A tyrosine on a helix, with an arginine beside it, is the most distinctive residue of this site. The target is an Imm61 family immunity protein from Microbacteriaceae, possibly a single domain of it, and the binder is a nanobody. Every structure and binding outcome here comes from prediction, with no measurement behind it.

Target: MNAAVTVREALSGLVEFAALGGWQWAEPHGAAFSFMTGDPDDVCTVEDSGYVIRKHERGMVSRPVIRAARLADIEKFLSFRYGNAVRRGRGLPALWLADAPDAELGAEQNGFSASGTPADTRVSWTEPSGRQEVVLTYRSAGEWARYARFSAQEIRDSFLNPAGSPIFIPLSR

Starting nanobody: QVQLQESGGGLVQAGGSLRLSCAASGSDFKYAPLGWYRQAPGKQREFVAISFYVLRIYAGSVKGRFTISRDNAKNTVYLQMNSLEPEDTAVYYCNVQTRKGNYWGQGTQVTVSA

Predicted starting complex, target first:
């Protein structure tokens, strides 16, 4: 029997990517993992509903920035979240989905729907494996609907690509 | 320098309908979250509806009765309010959230009489 894959090993691509942006992996007592800059830090706990990430900043702990049942969804969220920090480290201009045209991303064909409140937006969609959901803020939910159909590696590769392909439309605007 | 101007409020009897409009100037907001909040006298401002890309979210109290839509060519967002109830009486505010700031309109009064 091979050894079980650790969470760090399962997230190894993200761990390497986040480090390029100054976010260091840690496993503090009482958490599943964290990504740390020293201030702010992102701390992930396992709760009844799955993985929950909260931002720790200036001695304060945020409401959840994401709740997700699957680690793979956490990986996508964090790959997107750390993307511009990585770009700053490489001297590249930031990429923002808010600057990209809606119609050109095919968002209606992505099959995402949302409910809840702006602070706790439940985004749901269907995969071959069944109905899936995450809970985010409404702004993050809108971004999720545009990037979540890509793999975590494709998300990271988009931020490493100067032009932002495949997720981003050119930033000439 | 984003400016938001609401219109379409007024007095309506319970069960009636109104359509609010919010015209934006000073920027192109088609790629930004756009929404409606309301504030009744003596209460805190509360969420009504928000539109961002294909996602539309409604407060539970208005779901099924209100519909948010947008016309990007006119830089305008709409709130269609059907089956109005006296509890919907409030000043309705348009809101846009951009990278550069969070902007509010001056509000439009909606009054629903029994």

Numbering is sequential along each chain, without an antibody scheme. The target's tyrosine is Y138, initially contacted by binder P33 in CDR1, I50 and I57 in CDR2, and Q97 in CDR3. Each variant is compared with the parent, the best design so far. All mutations are in the binder.

## Y to D at position 53

Against the target, the Y to D variant is predicted to perform worse than the parent. The tyrosine lies against target G142 and R146 and hydrogen-bonds to the L97 backbone. The aspartate variant cannot be placed reliably, so its contacts are unknown. Y53 stays.

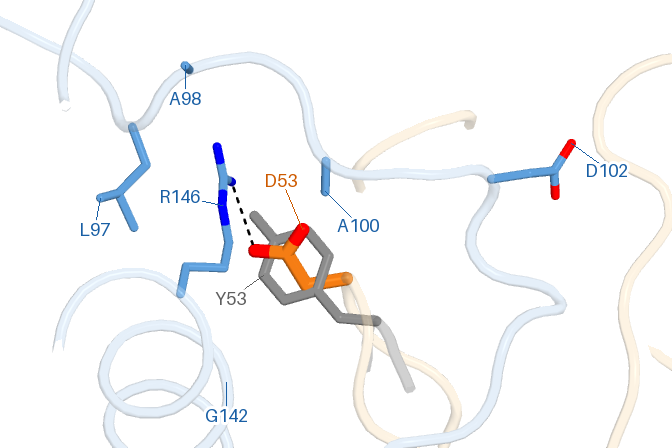
Y to D at position 53, with the old side chain gray, the new one orange, and target residues including L97, G142 and R146 blue. Throughout, dashed lines are the polar contacts of just the one model drawn; only those that persist from model to model count as bonds in the text.

## Y to L at position 53

Y to L greatly improves predicted affinity over the parent. Leucine gives up the hydrogen bond to target L97 and settles against A98, G142 and E143, while the binder's Y31 backbone gains a hydrogen bond to target R139. A compact nonpolar group probably fits here better than a ring. This variant becomes the parent.

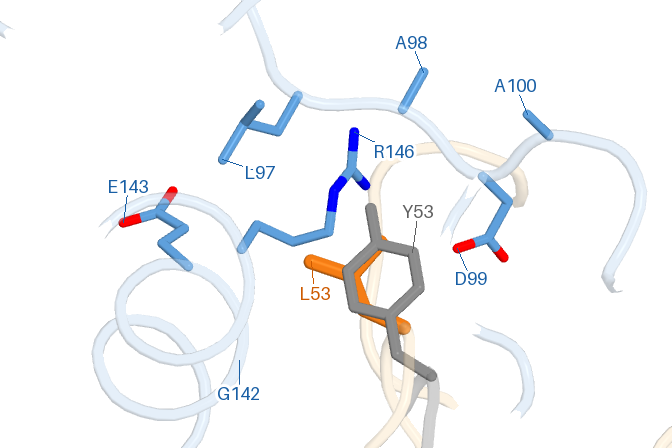
Y to L at position 53, among target L97, A98, G142 and E143.

## R to W at position 56

The computed outcome of R to W is a large loss of binding. The arginine only grazes target A107, Q109, A114 and Y138. Tryptophan makes a backbone hydrogen bond to Q109, but its ring finds no packing partner. Bulk may be the problem, though the contacts do not explain so large a loss. R56 stays.

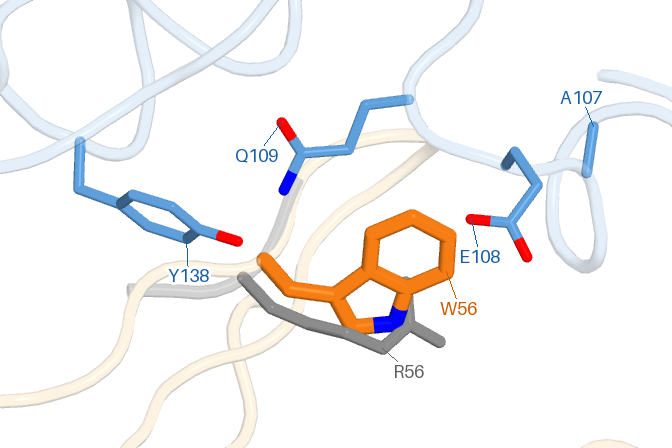
R to W at position 56, near target A107, E108 and Q109.

## V to G at position 54

The V to G variant is predicted to outperform the parent. Valine rests against target A107 and A145, whereas glycine hydrogen-bonds to A107 backbone to backbone. Binder L53 now reaches target R146, and binder L55 trades target A145 for A107. Removing the side chain seems to let CDR2 approach more closely. G54 is carried forward.

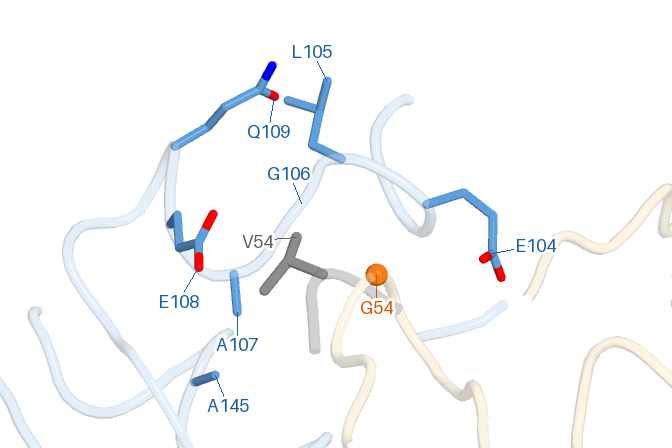
V to G at position 54, beside target E104, A107 and A145.

## P to I at position 33

With P to I, predicted affinity falls below the parent's. Both residues touch target Y138 and R139, but nearby binder Y31 loses its contact with target A98 and its backbone hydrogen bond to R139. Proline's rigid ring may hold CDR1 in shape. P33 stays.

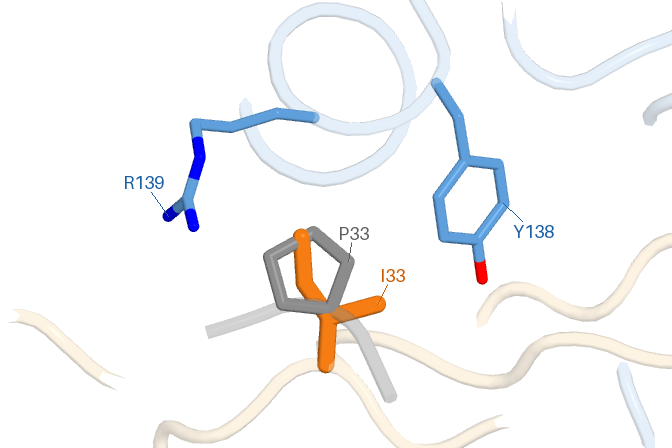
P to I at position 33, with target Y138 and R139.

## F to S at position 52

The modelled outcome of F to S is a loss of binding. Phenylalanine covers target Y138 and R139, and its backbone hydrogen-bonds to Y138. Serine keeps only the packing against Y138, and the salt bridge from binder K30 to target D99 also disappears. Serine is probably too small to span this surface. F52 stays.

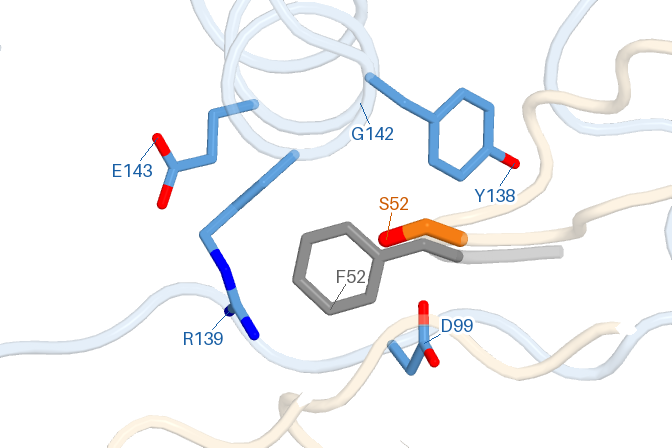
F to S at position 52, near target Y138, R139 and G142.

## L to V at position 53

The L to V variant is expected to bind less well than the parent. Leucine now spans target L97, A98, G142, E143 and R146, while valine reaches only A98 and G142. Binder K30 and Y31 also lose their bonds to target D99. Nonpolar character apparently needs enough reach as well. L53 stays.

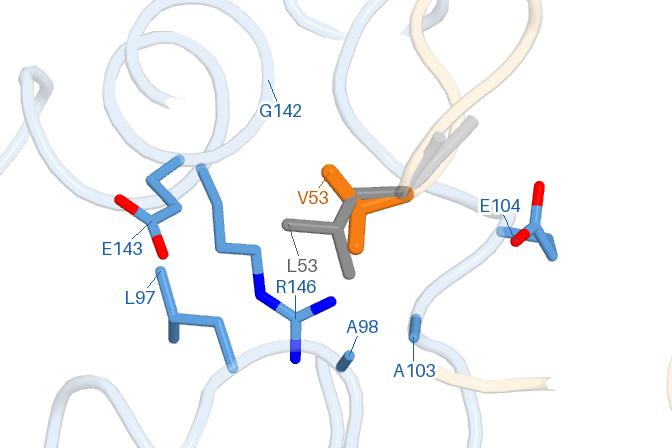
L to V at position 53, among target L97, A98, G142 and R146.

## F to Y at position 52

F to Y lowers predicted affinity relative to the parent. Tyrosine keeps the phenylalanine's contacts and adds a hydrogen bond to target R139. However, binder I50 leaves target P118, binder L55 leaves target Y138, and framework N72 loses its hydrogen bond to target E104. These shifts may outweigh the new bond. F52 stays.

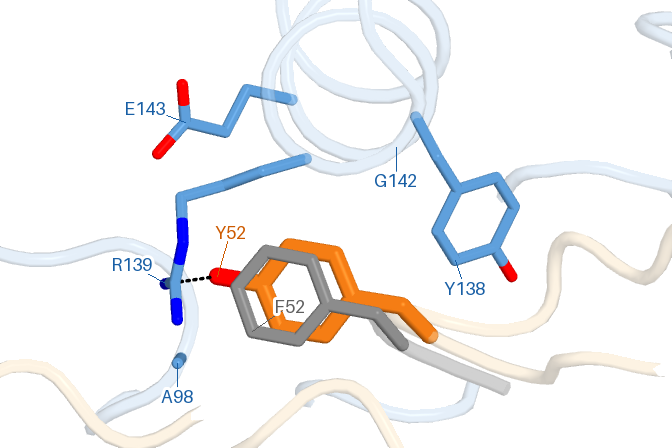
F to Y at position 52, beside target Y138, R139 and E143.

## L to R at position 53

The predicted outcome of L to R is a large loss of binding. Arginine forms a salt bridge with target D102 and a hydrogen bond to the L97 backbone, but abandons A98, G142, E143 and R146. Binder K30 and Y31 again lose their bonds to target D99. The new charge pair seems a poor exchange for leucine's fit. L53 stays.

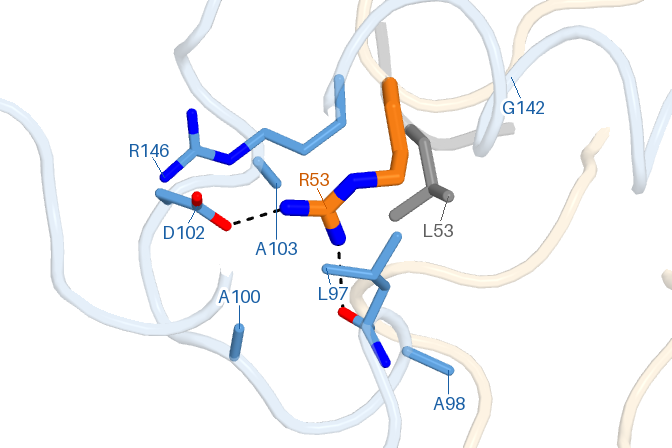
L to R at position 53, near target L97, D102 and R146.

## S to Y at position 51

The S to Y variant fares worse than the parent in the prediction. Serine contributes a backbone hydrogen bond to target Y138. Tyrosine keeps it, and also touches and hydrogen-bonds to E104. Yet CDR1 loses its bonds to target D99 and the Y31 contact with target W96, suggesting that the ring unsettles that loop. S51 stays.

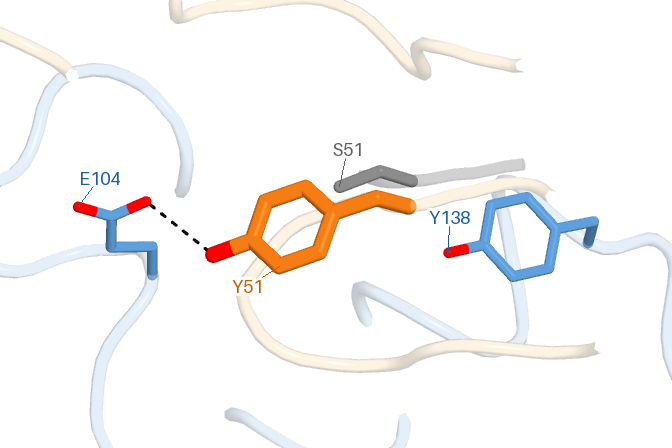
S to Y at position 51, with target E104 and Y138.

## G to Y at position 54

G to Y sharply diminishes computed affinity versus the parent. The ring lies against target A107, A145 and R146, but the backbone hydrogen bond to A107 is gone, as are CDR1's bonds to target D99. Like the original valine, tyrosine probably obstructs a close approach. G54 stays.

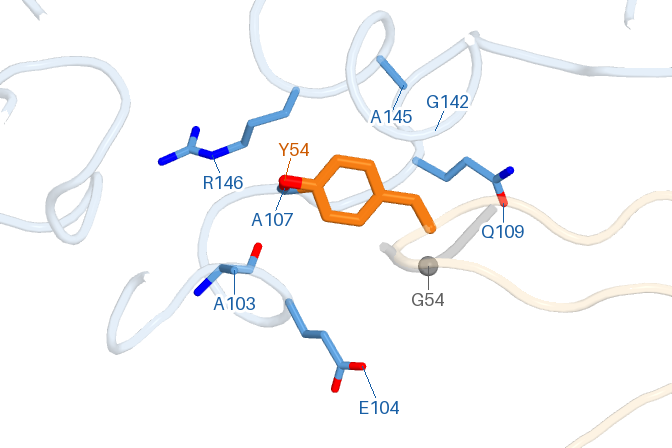
G to Y at position 54, among target A107, A145 and R146.

## Y to H at position 31

The modelled outcome of Y to H is no real change in binding. Like tyrosine, histidine sits against target W96, A98 and D99, hydrogen-bonds to D99, and keeps the backbone bond to R139. Either polar ring appears to serve. The parent keeps Y31.

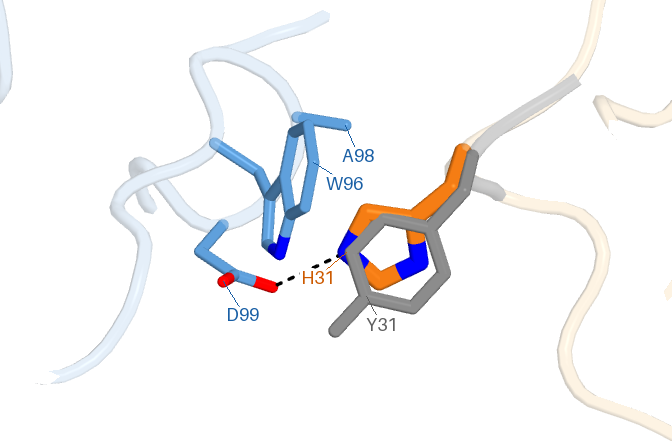
Y to H at position 31, beside target W96, A98 and D99.

## I to L at position 50

Against the target, the I to L variant is predicted to perform better than the parent. Both isomers touch target P118 and Y138 and make a backbone hydrogen bond to Y138. Binder R56 gains a backbone hydrogen bond to target E108. Leucine's branching may fit better, though its own contacts do not explain the gain. L50 joins the parent.

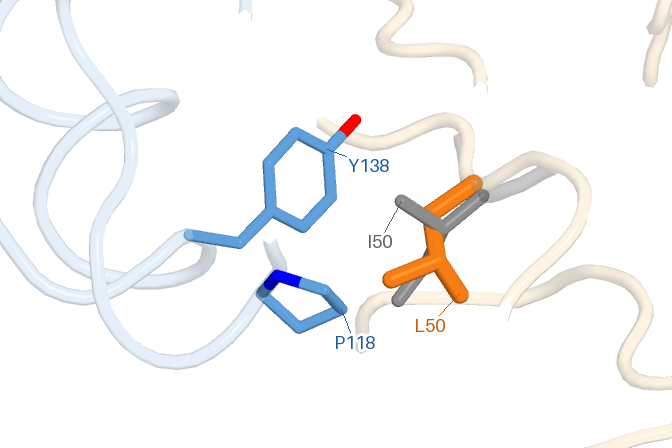
I to L at position 50, with target P118 and Y138.

## F to Y at position 52, with L50 present

F to Y now retains the parent's predicted affinity. Both rings contact target Y138 and R139 and keep the backbone bond to Y138. Neither the extra hydrogen bond nor the surrounding losses of the earlier tyrosine variant appear, so the hydroxyl's cost may depend on its neighbors. F52 stays.

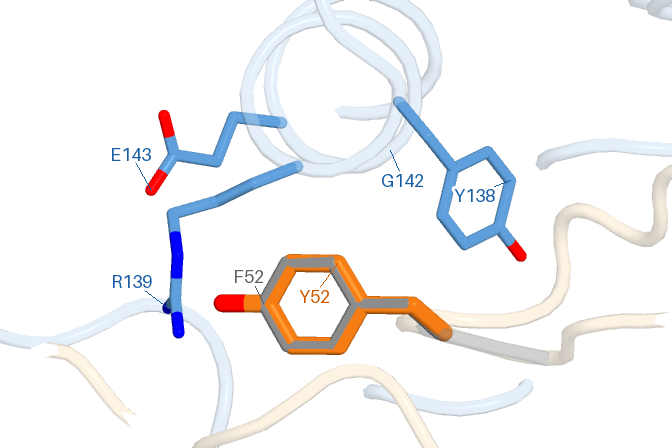
F to Y at position 52, near target Y138, R139 and G142.

## L to Y at position 53

The computed outcome of L to Y, which restores the starting residue, is a loss of binding. Tyrosine hydrogen-bonds to target R139 and lies against R139 and G142, leaving L97, A98, E143 and R146. Binder K30 loses its salt bridge to target D99. Again the ring seems to fit less well than leucine. L53 stays.

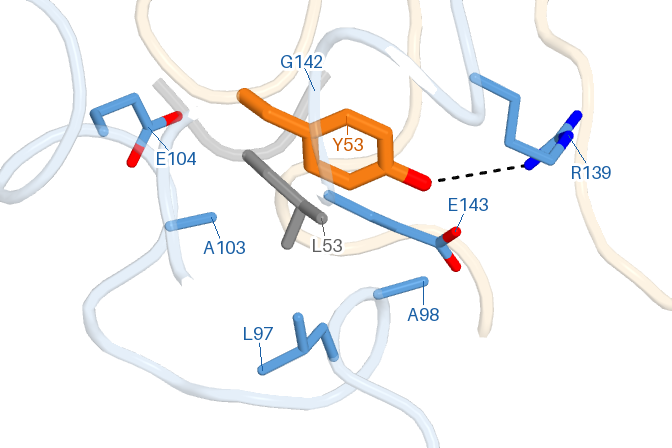
L to Y at position 53, among target A98, R139, G142 and E143.

## R to H at position 56

The R to H variant is predicted to perform on par with the parent. Arginine has a salt bridge and a backbone hydrogen bond with target E108, while histidine merely brushes A114 and Y138. The E108 bonds therefore seem to contribute little. R56 stays.

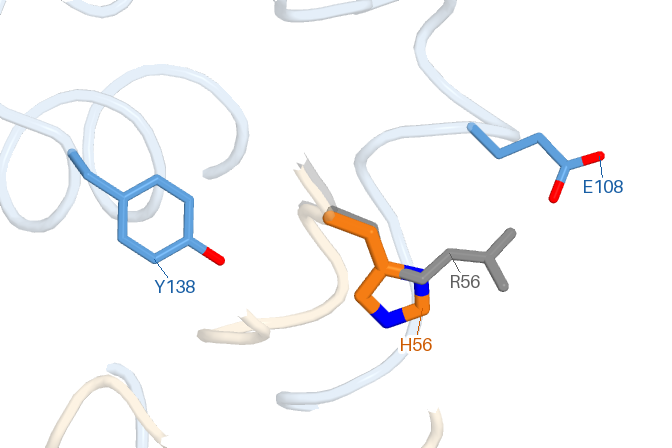
R to H at position 56, with target E108 and Y138.

## The resulting design

The best design carries I to L at position 50, Y to L at position 53 and V to G at position 54, all in CDR2. It is predicted to bind far better than the starting nanobody, with a confidently modelled interface.

Final nanobody: QVQLQESGGGLVQAGGSLRLSCAASGSDFKYAPLGWYRQAPGKQREFVALSFLGLRIYAGSVKGRFTISRDNAKNTVYLQMNSLEPEDTAVYYCNVQTRKGNYWGQGTQVTVSA

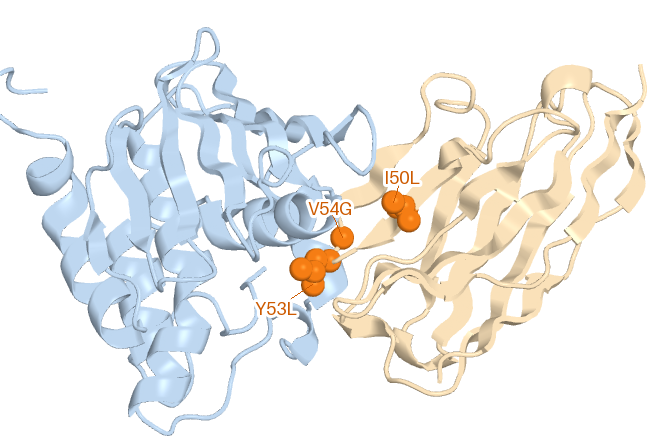
The whole final complex, with the target pale blue, the binder pale orange and the side chains that differ from the start as orange spheres.

## What this target wants

The predictions favor a CDR2 wrapped closely around target Y138. The backbones of binder L50, S51, F52 and L55 hydrogen-bond to it, while P33, L50, F52, L55 and I57 supply nonpolar contact.

Leucine is preferred over isoleucine at binder position 50, and serine over tyrosine at 51. Position 52 favors an aromatic ring, with tyrosine at best matching phenylalanine. Position 53 favors leucine, long enough to bridge target L97 and A98 to G142, E143 and R146. Position 54 favors glycine, and 56 accepts arginine or histidine.

In CDR1, the predictions favor proline at 33 and tyrosine or histidine at 31. The salt bridge from binder K30 to target D99 disappears in many variants predicted to be weaker, although no mutation tests it directly.

The predictions argue against charge, valine or tyrosine at 53, serine at 52, side-chain bulk at 54 and tryptophan at 56. Overall, they favor a close fit over added hydrogen bonds or salt bridges that come at the expense of existing contacts.